# Antibody recognition of the toxin RelG

The target is the toxin RelG from unclassified Bacteroidales, possibly a single domain of it.

Target sequence: MYNVIFSKKAEKMLNKLPNDYYRLIKRHISSLEQNPRPFGYCKLVGSDDKYRIRTGDYRVVYSIKDDVLTVKVIKIDHRSEVYRV

Starting antibody Fv, with heavy chain (HC) and light chain (LC) each numbered sequentially: VH: EVQLQESGPSLVKPSQTLSLTCSVTGDSITSNWWSWIRKFPGNKLEYMGYINHEGGAYYHPSLKSRISITRDTSKNQHYLQLSSVTTEDTATYYCANANFDYWGEGTLVTVSA VL: DIVLTQSPATLSVTPGDSVSLSCRASQSVKFYLHWYQQKSHESPRLLIKYIEVRSSGIPSRFSGSGSGTDFTLSINSVETEDFGMYFCQQLYKFPFTFGGGTKLEIK

This is the structural model for those sequences.
């Protein structure tokens, strides 16, 4: 079971979310404790330990350190029409 | 914007291999996971399988002996092959992204002698 | 495979009626439940994701609720454009199965 920690940037964004998205993202983060590589995860290009998932209209970027069973949520971004997918 | 389009023959004879292409524009197929779904006459939907961002494919157990999902990253396309088809494989075939917010238009494939 | 049972199979209503569509799972799918609308000759349209979150561009008359094994799609004041098929899908365990659908038709 992985320990999940948050960057300050990610924690700040989490606290700004509408209630339904706050609940949704908290549910997905709880799921990362049990499986940090869920359906639809993608490894970021040029990274050994950074990944992203999509949670509704938001993108969650996180790192996995398997040797110490730690997931760090790095940032949470709202998707825009300027971004790909 | 992301767009998906299925293409391939609309008529396939029994025992042949059904081959379909999903063409993706507006995103790289190496940046997401992609699904194939089919809809039978009578409005029954079946999830067939997916291909992940690294090219690994996973299949519905009932289809595993007959199905192949592959890709060509240079063409930004992924492909469905279903071998040894029967009339029970007559369906509309869709591709979709892993979030299921983008679907192709679907292509009807009829399996008939 | 997780079986999703949708009821009723057909729902006949007059525009302006409010309706609820049921989806029941054979085992818990936690929050991994989507709802789709499909009109004749169109692709499925994602309405509600993860039980309760409306997809972009979906009118507020559509809402989702439920938990675990029992899920409801509600349409408040049905409009003529809402007639068609409605499907639920679970994304908890592969293969990601669909329900049998509910046809919403004009009375």
């Amino acid at each position: 079971m992985y320990n999940v920690i948050f960057s300050k940037k990610a924690e700040k964004m989490l606290n700004k979310l509408p209630n339904d998205y706050y609940r949704l993202i908290k549910r997905h983060i709880s799921s990362l404790e049990q499986n940090p590589r869920p359906f639809g995860y993608c490894k970021l290009v040029g990274s050994d330990d950074k990944y992203r998932i999509r949670t509704g209209d938001y993108r969650v970027v996180y790192s996995i350190k398997d040797d110490v069973l730690t997931v760090k949520v790095i940032k949470i971004d709202h998707r825009s029409e300027v971004y790909r997918v | 914007e992301v767009q998906l389009q299925e293409s391939g023959p609309s008529l396939v004879k029994p025992s042949q291999t059904l081959s379909l292409t999903c063409s993706v524009t507006g995103d790289s197929i190496t940046s997401n996971w992609w699904s194939w779904i089919r809809k039978f006459p009578g409005n029954k939907l079946e999830y067939m399988g997916y291909i992940n961002h690294e090219g690994g494919a996973y299949y519905h157990p009932s289809l595993k002996s007959r199905i192949s999902i592959t890709r060509d990253t240079s063409k930004n396309q992924h492909y469905l092959q279903l071998s040894s088809v029967t009339t029970e494989d007559t369906a509309t075939y869709y591709c979709a992204n892993a979030n299921f917010d983008y679907w192709g238009e679907g292509t009807l494939v009829t399996v008939s002698a | 495979d997780i079986v999703l049972t949708q009821s009723p199979a057909t729902l006949s209503v007059t525009p302006g009626d409010s309706v609820s569509l049921s989806c029941r799972a054979s085992q818990s799918v936690k929050f991994y439940l989507h709802w789709y609308q499909q009109k004749s000759h169109e692709s499925p349209r994602l309405l509600i994701k993860y039980i309760e979150v409306r997809s972009s561009g979906i009118p507020s008359r559509f809402s989702g609720s439920g938990s675990g094994t029992d899920f409801t799609l509600s349409i408040n004041s049905v409009e003529t454009e809402d007639f068609g098929m409605y499907f639920c899908q679970q994304l908890y365990k592969f293969p990601f199965t669909f329900g049998g659908g509910t046809k919403l038709e004009i009375k």

All structures here are computer models, and the effects on binding are predicted from them, not measured.

## The HC beside the target's Phe39–Lys43 loop

The first variant changes HC His53 to Phe, in CDR-H2, and predicted affinity increases. Histidine lies against target Tyr41 and Cys42 and hydrogen-bonds to the backbone of Tyr41 and Lys43. Phenylalanine gives up those bonds but rests against all three residues, suggesting that nonpolar coverage is worth more here. The edit enters the parent sequence, the leading design against which each new variant is compared.

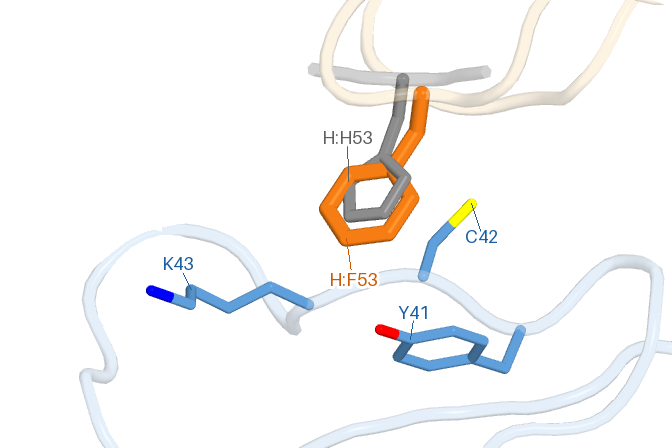
HC His53 to Phe beside target Tyr41, Cys42 and Lys43, with the old side chain gray, the new one orange and target residues blue. Throughout, dashed lines are the polar contacts of just the one model drawn; some don't hold up in repeat predictions, and the text doesn't count them.

Changing HC Asn32 to Leu, in CDR-H1, is predicted to diminish binding. Asparagine grazes target Cys42, while leucine grazes Cys42 and Arg52, perhaps bringing nonpolar bulk near a charge without burying it. A salt bridge from LC Lys49 to target Asp57 shows up elsewhere, but Asn32 stays.

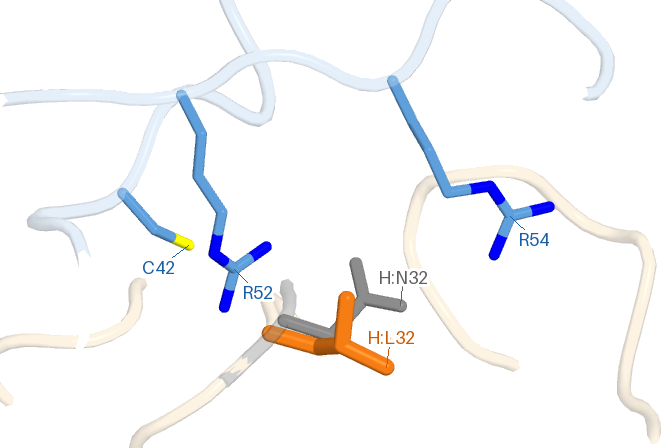
HC Asn32 to Leu near target Cys42, Arg52 and Arg54.

## LC aromatics facing the target's helix and Phe39

With LC Phe31 to Leu, in CDR-L1, the modelled interaction gets much weaker. The ring spans Leu24, Arg27 and His28 on a target helix, whereas leucine reaches only Arg27. LC Val53 also loses contact with target Tyr21. The site appears to need a broad, flat side chain, and Phe31 is retained.

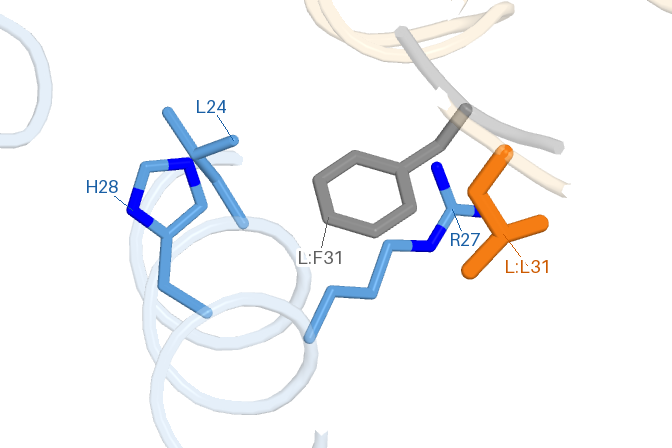
LC Phe31 to Leu beside target Leu24, Arg27 and His28.

LC Tyr50 to Ile, in CDR-L2, is predicted to destabilize the complex greatly. Tyrosine covers target Leu24 and His28, but isoleucine keeps only Leu24, and LC Phe31 loses both. The two LC rings probably support each other, and a new contact between HC Phe100 and target Phe39 does not compensate. The edit is dropped.

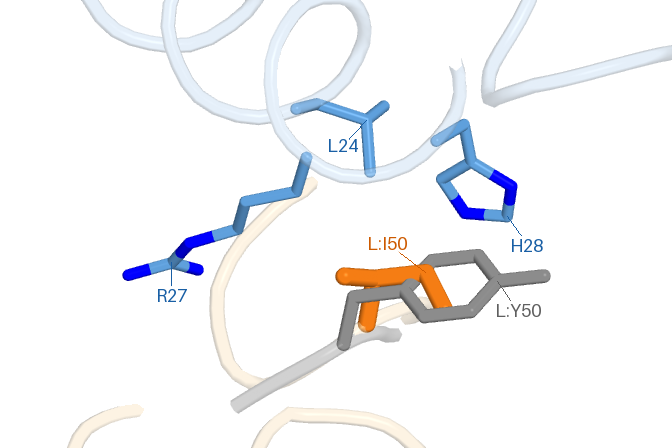
LC Tyr50 to Ile beside target Leu24, Arg27 and His28.

In CDR-L3, LC Phe96 to Leu is predicted to be harmful. Both side chains meet target Phe39, so the contacts alone do not explain the loss, though ring against ring may be the closer fit. The parent sequence keeps Phe96.

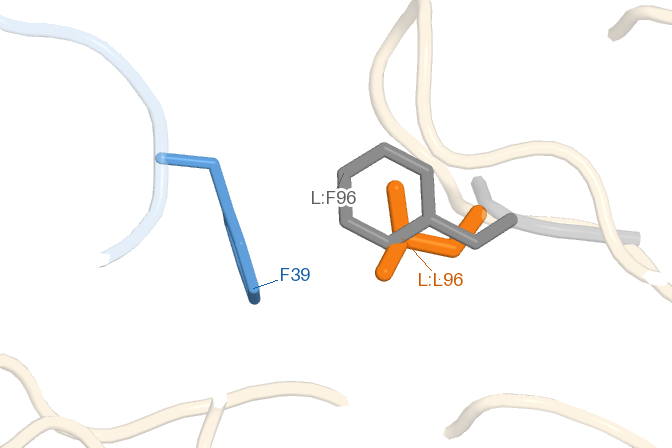
LC Phe96 to Leu beside target Phe39.

Nearby, LC Phe94 to Leu is predicted to boost binding. Neither residue holds a lasting contact with the target, but HC Phe100 now settles against target Phe39. The benefit may be indirect, with the smaller side chain letting the antibody's loops adjust. Leu94 is carried forward.

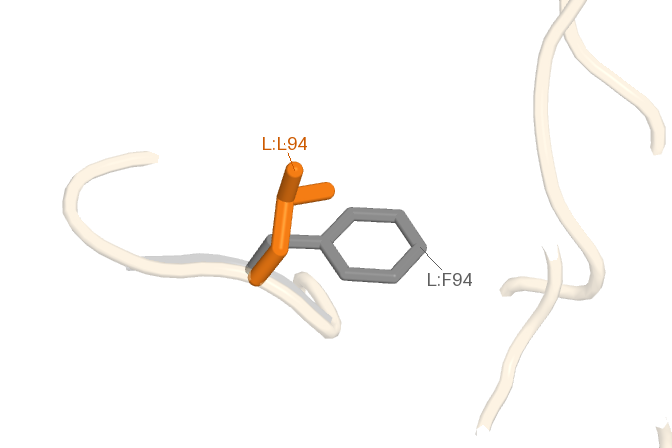
LC Phe94 to Leu, with no target residue close enough to draw.

## Polar contacts along the helix and their HC counterparts

The next variant pairs HC Ala98 to Ile, in CDR-H3, with LC Glu52 to Tyr, in CDR-L2, and predicted affinity is essentially unchanged. Alanine sits against target Phe39, while isoleucine only skims Phe39 and Gly40. LC Leu94 replaces HC Phe100 as a Phe39 partner. Tyrosine trades glutamate's salt bridges to target Arg23 and Arg27 for contact with Asp20 and Arg23 and a hydrogen bond to the Leu24 backbone. Gains and losses may cancel, and neither edit is kept.

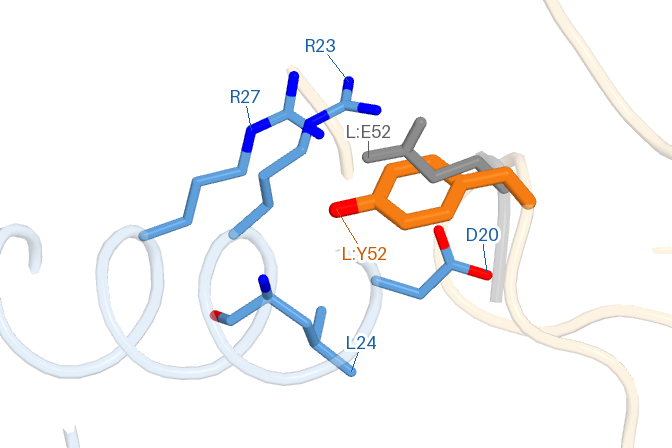
LC Glu52 to Tyr beside target Asp20, Arg23, Leu24 and Arg27.

Combining LC Tyr32 to Met, in CDR-L1, with LC Tyr50 to Arg makes predicted affinity decrease sharply. Methionine loses tyrosine's faint contact with target Ser31. Arginine still meets target Leu24 and His28 and adds hydrogen bonds involving Arg27 and His28, yet LC Phe31 loses target Leu24 and LC Val53 loses target Tyr21. This fits a need for the Tyr50 ring, although the two discarded edits cannot be judged separately.

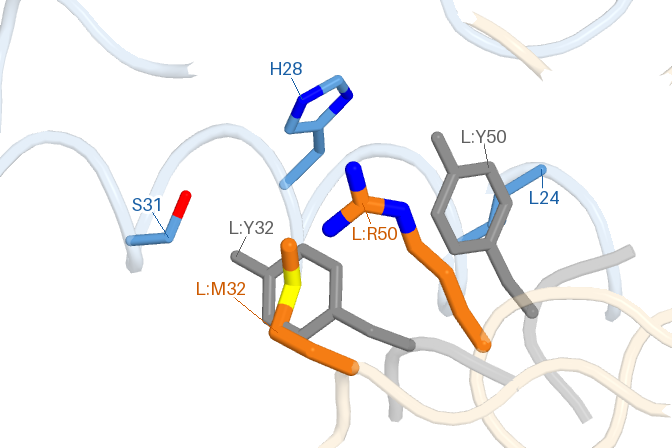
LC Tyr50 to Arg and LC Tyr32 to Met near target Leu24, His28 and Ser31.

On its own, LC Tyr32 to Arg is predicted to be harmless. A light touch on target Ser31 becomes a hydrogen bond, which may only repay the cost of displacing water. The parent sequence stays as it is.

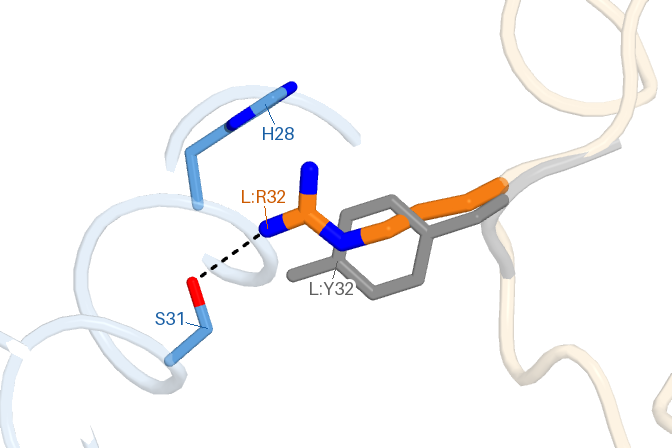
LC Tyr32 to Arg near target His28 and Ser31.

When HC Asn32 to Asp accompanies LC Tyr32 to Arg, the modelled interaction gets stronger. The arginine again bonds to target Ser31, and aspartate, like asparagine, only brushes target Cys42 and Arg54. Since the LC edit alone is neutral, the gain seems to come from the aspartate or the pairing. A negative charge near Arg54 could help, though no salt bridge appears there. Both edits join the parent sequence.

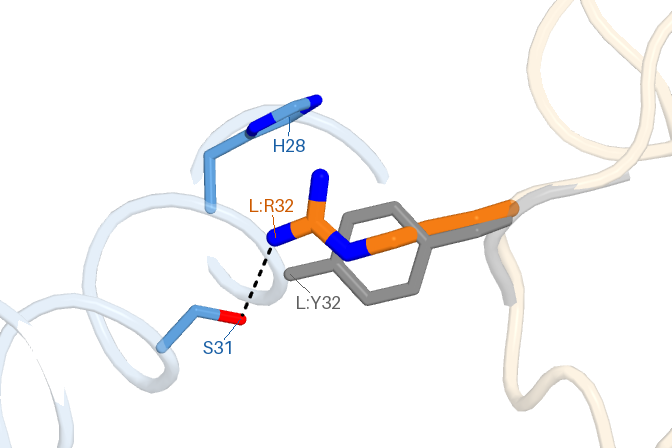
LC Tyr32 to Arg, one of this variant's two edits, near target His28 and Ser31.

## Around the target's Arg54 and the rim

Together, HC Asp32 to Arg and HC Phe53 to Tyr are predicted to destabilize the complex. Arginine brings a positive charge close to target Arg54. Tyrosine preserves the ring's contacts with target Tyr41, Cys42 and Lys43 and bonds to the Lys43 backbone. Hydrogen bonds also form from the HC Ser31 backbone to target Arg54 and from HC Tyr102 to target Arg79. Charge repulsion is a plausible cause of the loss, but neither edit is tested alone, and both are set aside.

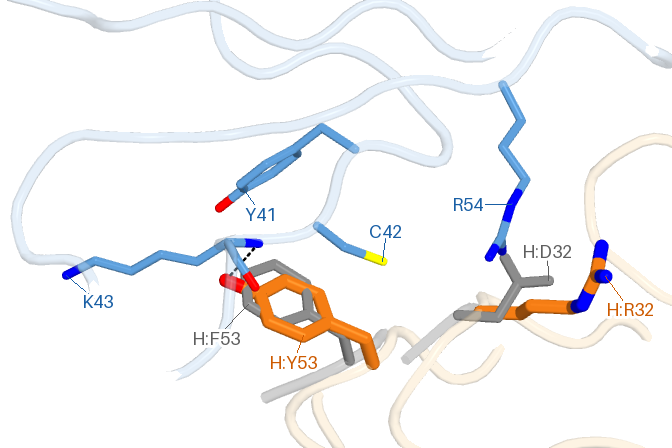
HC Phe53 to Tyr and HC Asp32 to Arg near target Tyr41, Cys42, Lys43 and Arg54.

LC Ser55 to Asp, in CDR-L2, leaves the modelled interaction about the same. Neither side chain engages the target consistently, so the charge apparently finds no partner. Ser55 remains.

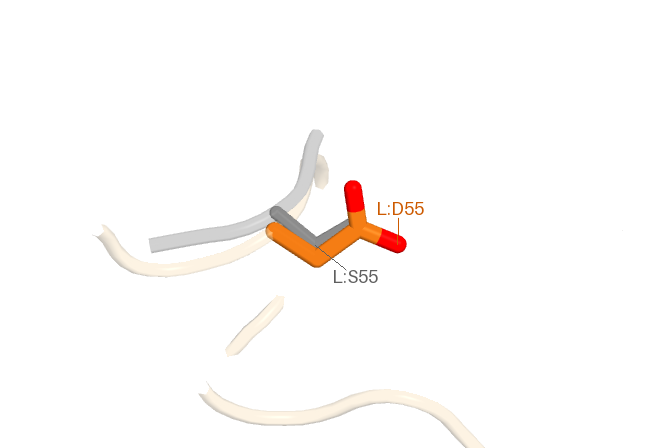
LC Ser55 to Asp, with no target residue within drawing range.

A variant with HC Asp32 to Gly and HC Asn99 to Glu, in CDR-H3, is predicted to be neutral. Glycine loses aspartate's slight contact with target Arg54 but still grazes Cys42. Glutamate lies more firmly against Arg54 than asparagine does, without forming a salt bridge. The pair is not adopted.

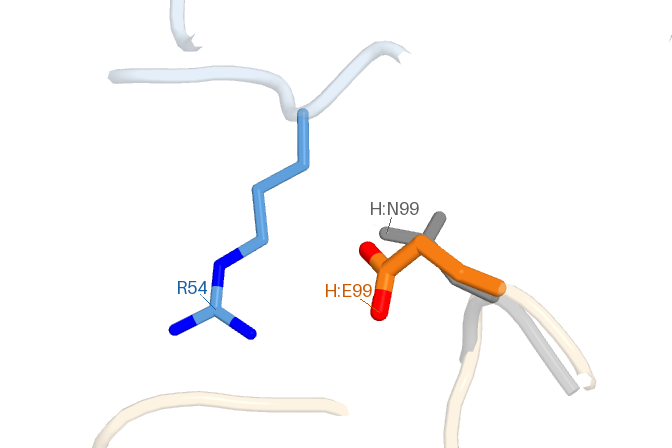
HC Asn99 to Glu, one of this variant's two edits, beside target Arg54.

For HC Tyr102 to Leu, also in CDR-H3, predicted affinity holds level. Neither residue keeps hold of the target, and a new hydrogen bond from LC Lys49 to target Tyr21 brings no evident benefit. The position seems peripheral, and Tyr102 stays.

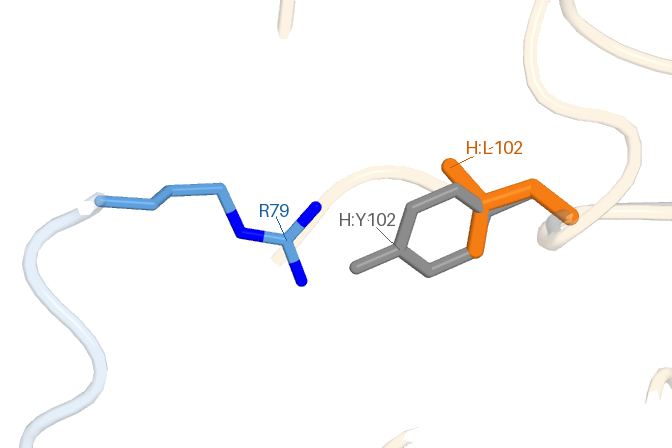
HC Tyr102 to Leu near target Arg79.

HC Phe53 to Leu is predicted to diminish binding greatly. Leucine retains target Cys42 but loses Tyr41 and Lys43. Being nonpolar is apparently not enough, since covering this loop seems to take the breadth of a ring. Phe53 is retained.

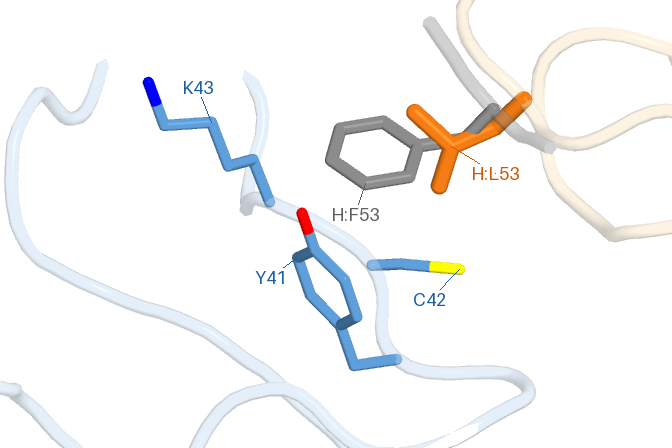
HC Phe53 to Leu beside target Tyr41, Cys42 and Lys43.

Alone, HC Asn99 to Glu is predicted to be harmless. Contact with target Arg54 again becomes firmer without a salt bridge, and the edit is not kept. The result suggests that glycine was also about neutral in the earlier pair, so the charge of HC Asp32 may not be essential.

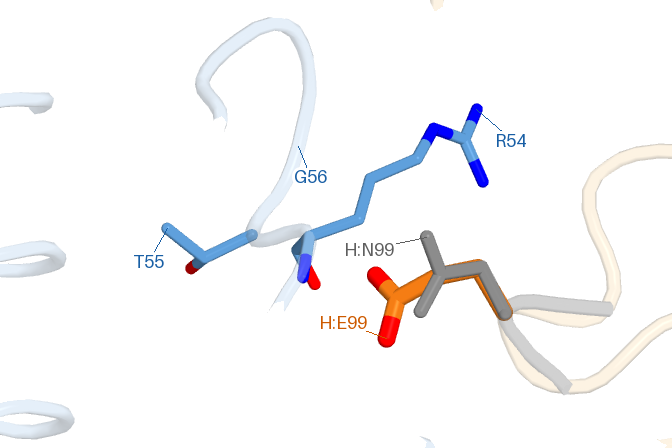
HC Asn99 to Glu near target Arg54, Thr55 and Gly56.

## The LC framework and the edge of CDR-H2

The framework edit LC Lys49 to Leu is predicted to stabilize the complex. In the parent sequence, lysine rests against target Gly56, and the Asp57 salt bridge seen in some earlier models is absent. Leucine lightly meets target Leu24, Thr55 and Gly56, while HC Asn99 closes on target Arg54 and LC Val53 gains target Asp20. Removing a poorly paired charge may let the surfaces settle together. Leu49 is carried forward.

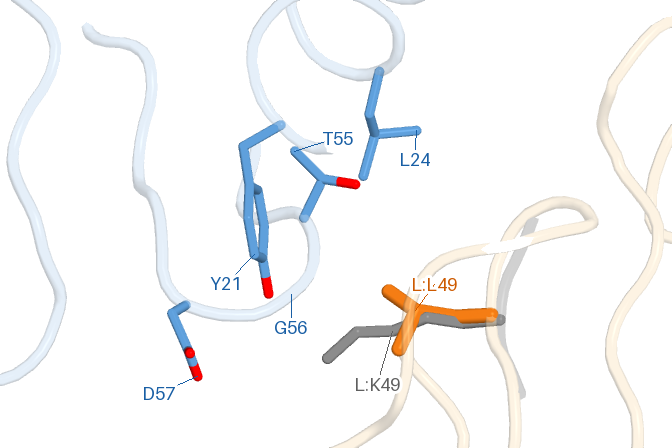
LC Lys49 to Leu near target Tyr21, Leu24, Thr55, Gly56 and Asp57.

HC Glu54 to Pro makes no real difference to predicted affinity. Glutamate's glancing contact with target Tyr41 disappears, suggesting that it contributes little. The parent sequence keeps Glu54.

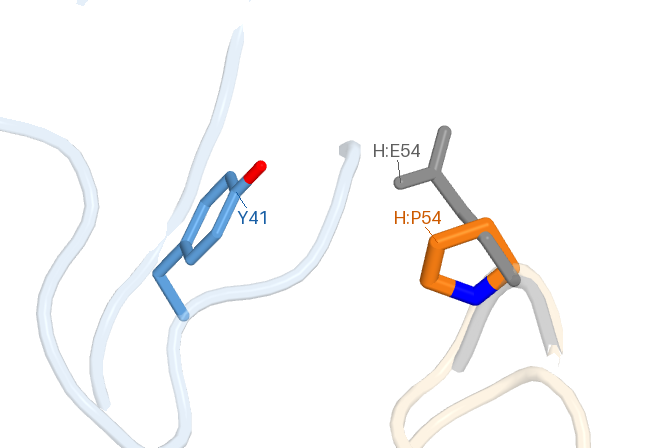
HC Glu54 to Pro near target Tyr41.

## What RelG wants from a binder

The best design carries HC Asn32 to Asp, HC His53 to Phe, LC Tyr32 to Arg, LC Lys49 to Leu and LC Phe94 to Leu. Its predicted binding is far stronger than that of the starting antibody, and its interface is modelled with confidence.

Final sequence: VH: EVQLQESGPSLVKPSQTLSLTCSVTGDSITSDWWSWIRKFPGNKLEYMGYINFEGGAYYHPSLKSRISITRDTSKNQHYLQLSSVTTEDTATYYCANANFDYWGEGTLVTVSA VL: DIVLTQSPATLSVTPGDSVSLSCRASQSVKFRLHWYQQKSHESPRLLILYIEVRSSGIPSRFSGSGSGTDFTLSINSVETEDFGMYFCQQLYKLPFTFGGGTKLEIK

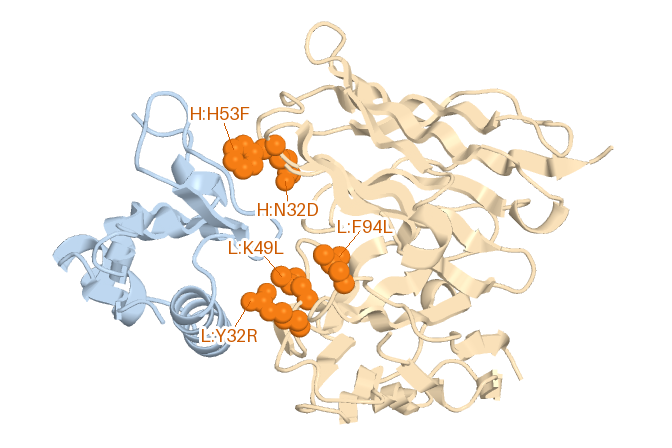
The final complex, with the target pale blue, the binder pale orange and side chains that differ from the start as orange spheres.

The predictions favor aromatic coverage of two target surfaces. The helix bearing Leu24, Arg27 and His28 takes LC Phe31 and Tyr50, supported by LC Val53. On the target loop, HC Phe53 covers Tyr41 through Lys43, while HC Trp33, Tyr50, Ala98 and Phe100 and LC Phe96 surround Phe39.

Polar partners border these patches, though their individual worth is less certain. LC Glu52 pairs with target Arg23 and Arg27, HC Asp101 and Asn99 meet target Arg54, and LC Arg32 bonds to target Ser31. The models also prefer leucine at LC 49 and 94, and a small side chain at HC 32.

The predictions argue against aliphatic replacements for the rings at HC 53 and LC 31, 50 and 96, against leucine at HC 32, and probably against positive charge beside target Arg54. Extra hydrogen bonds are not expected to make up for lost aromatic contact.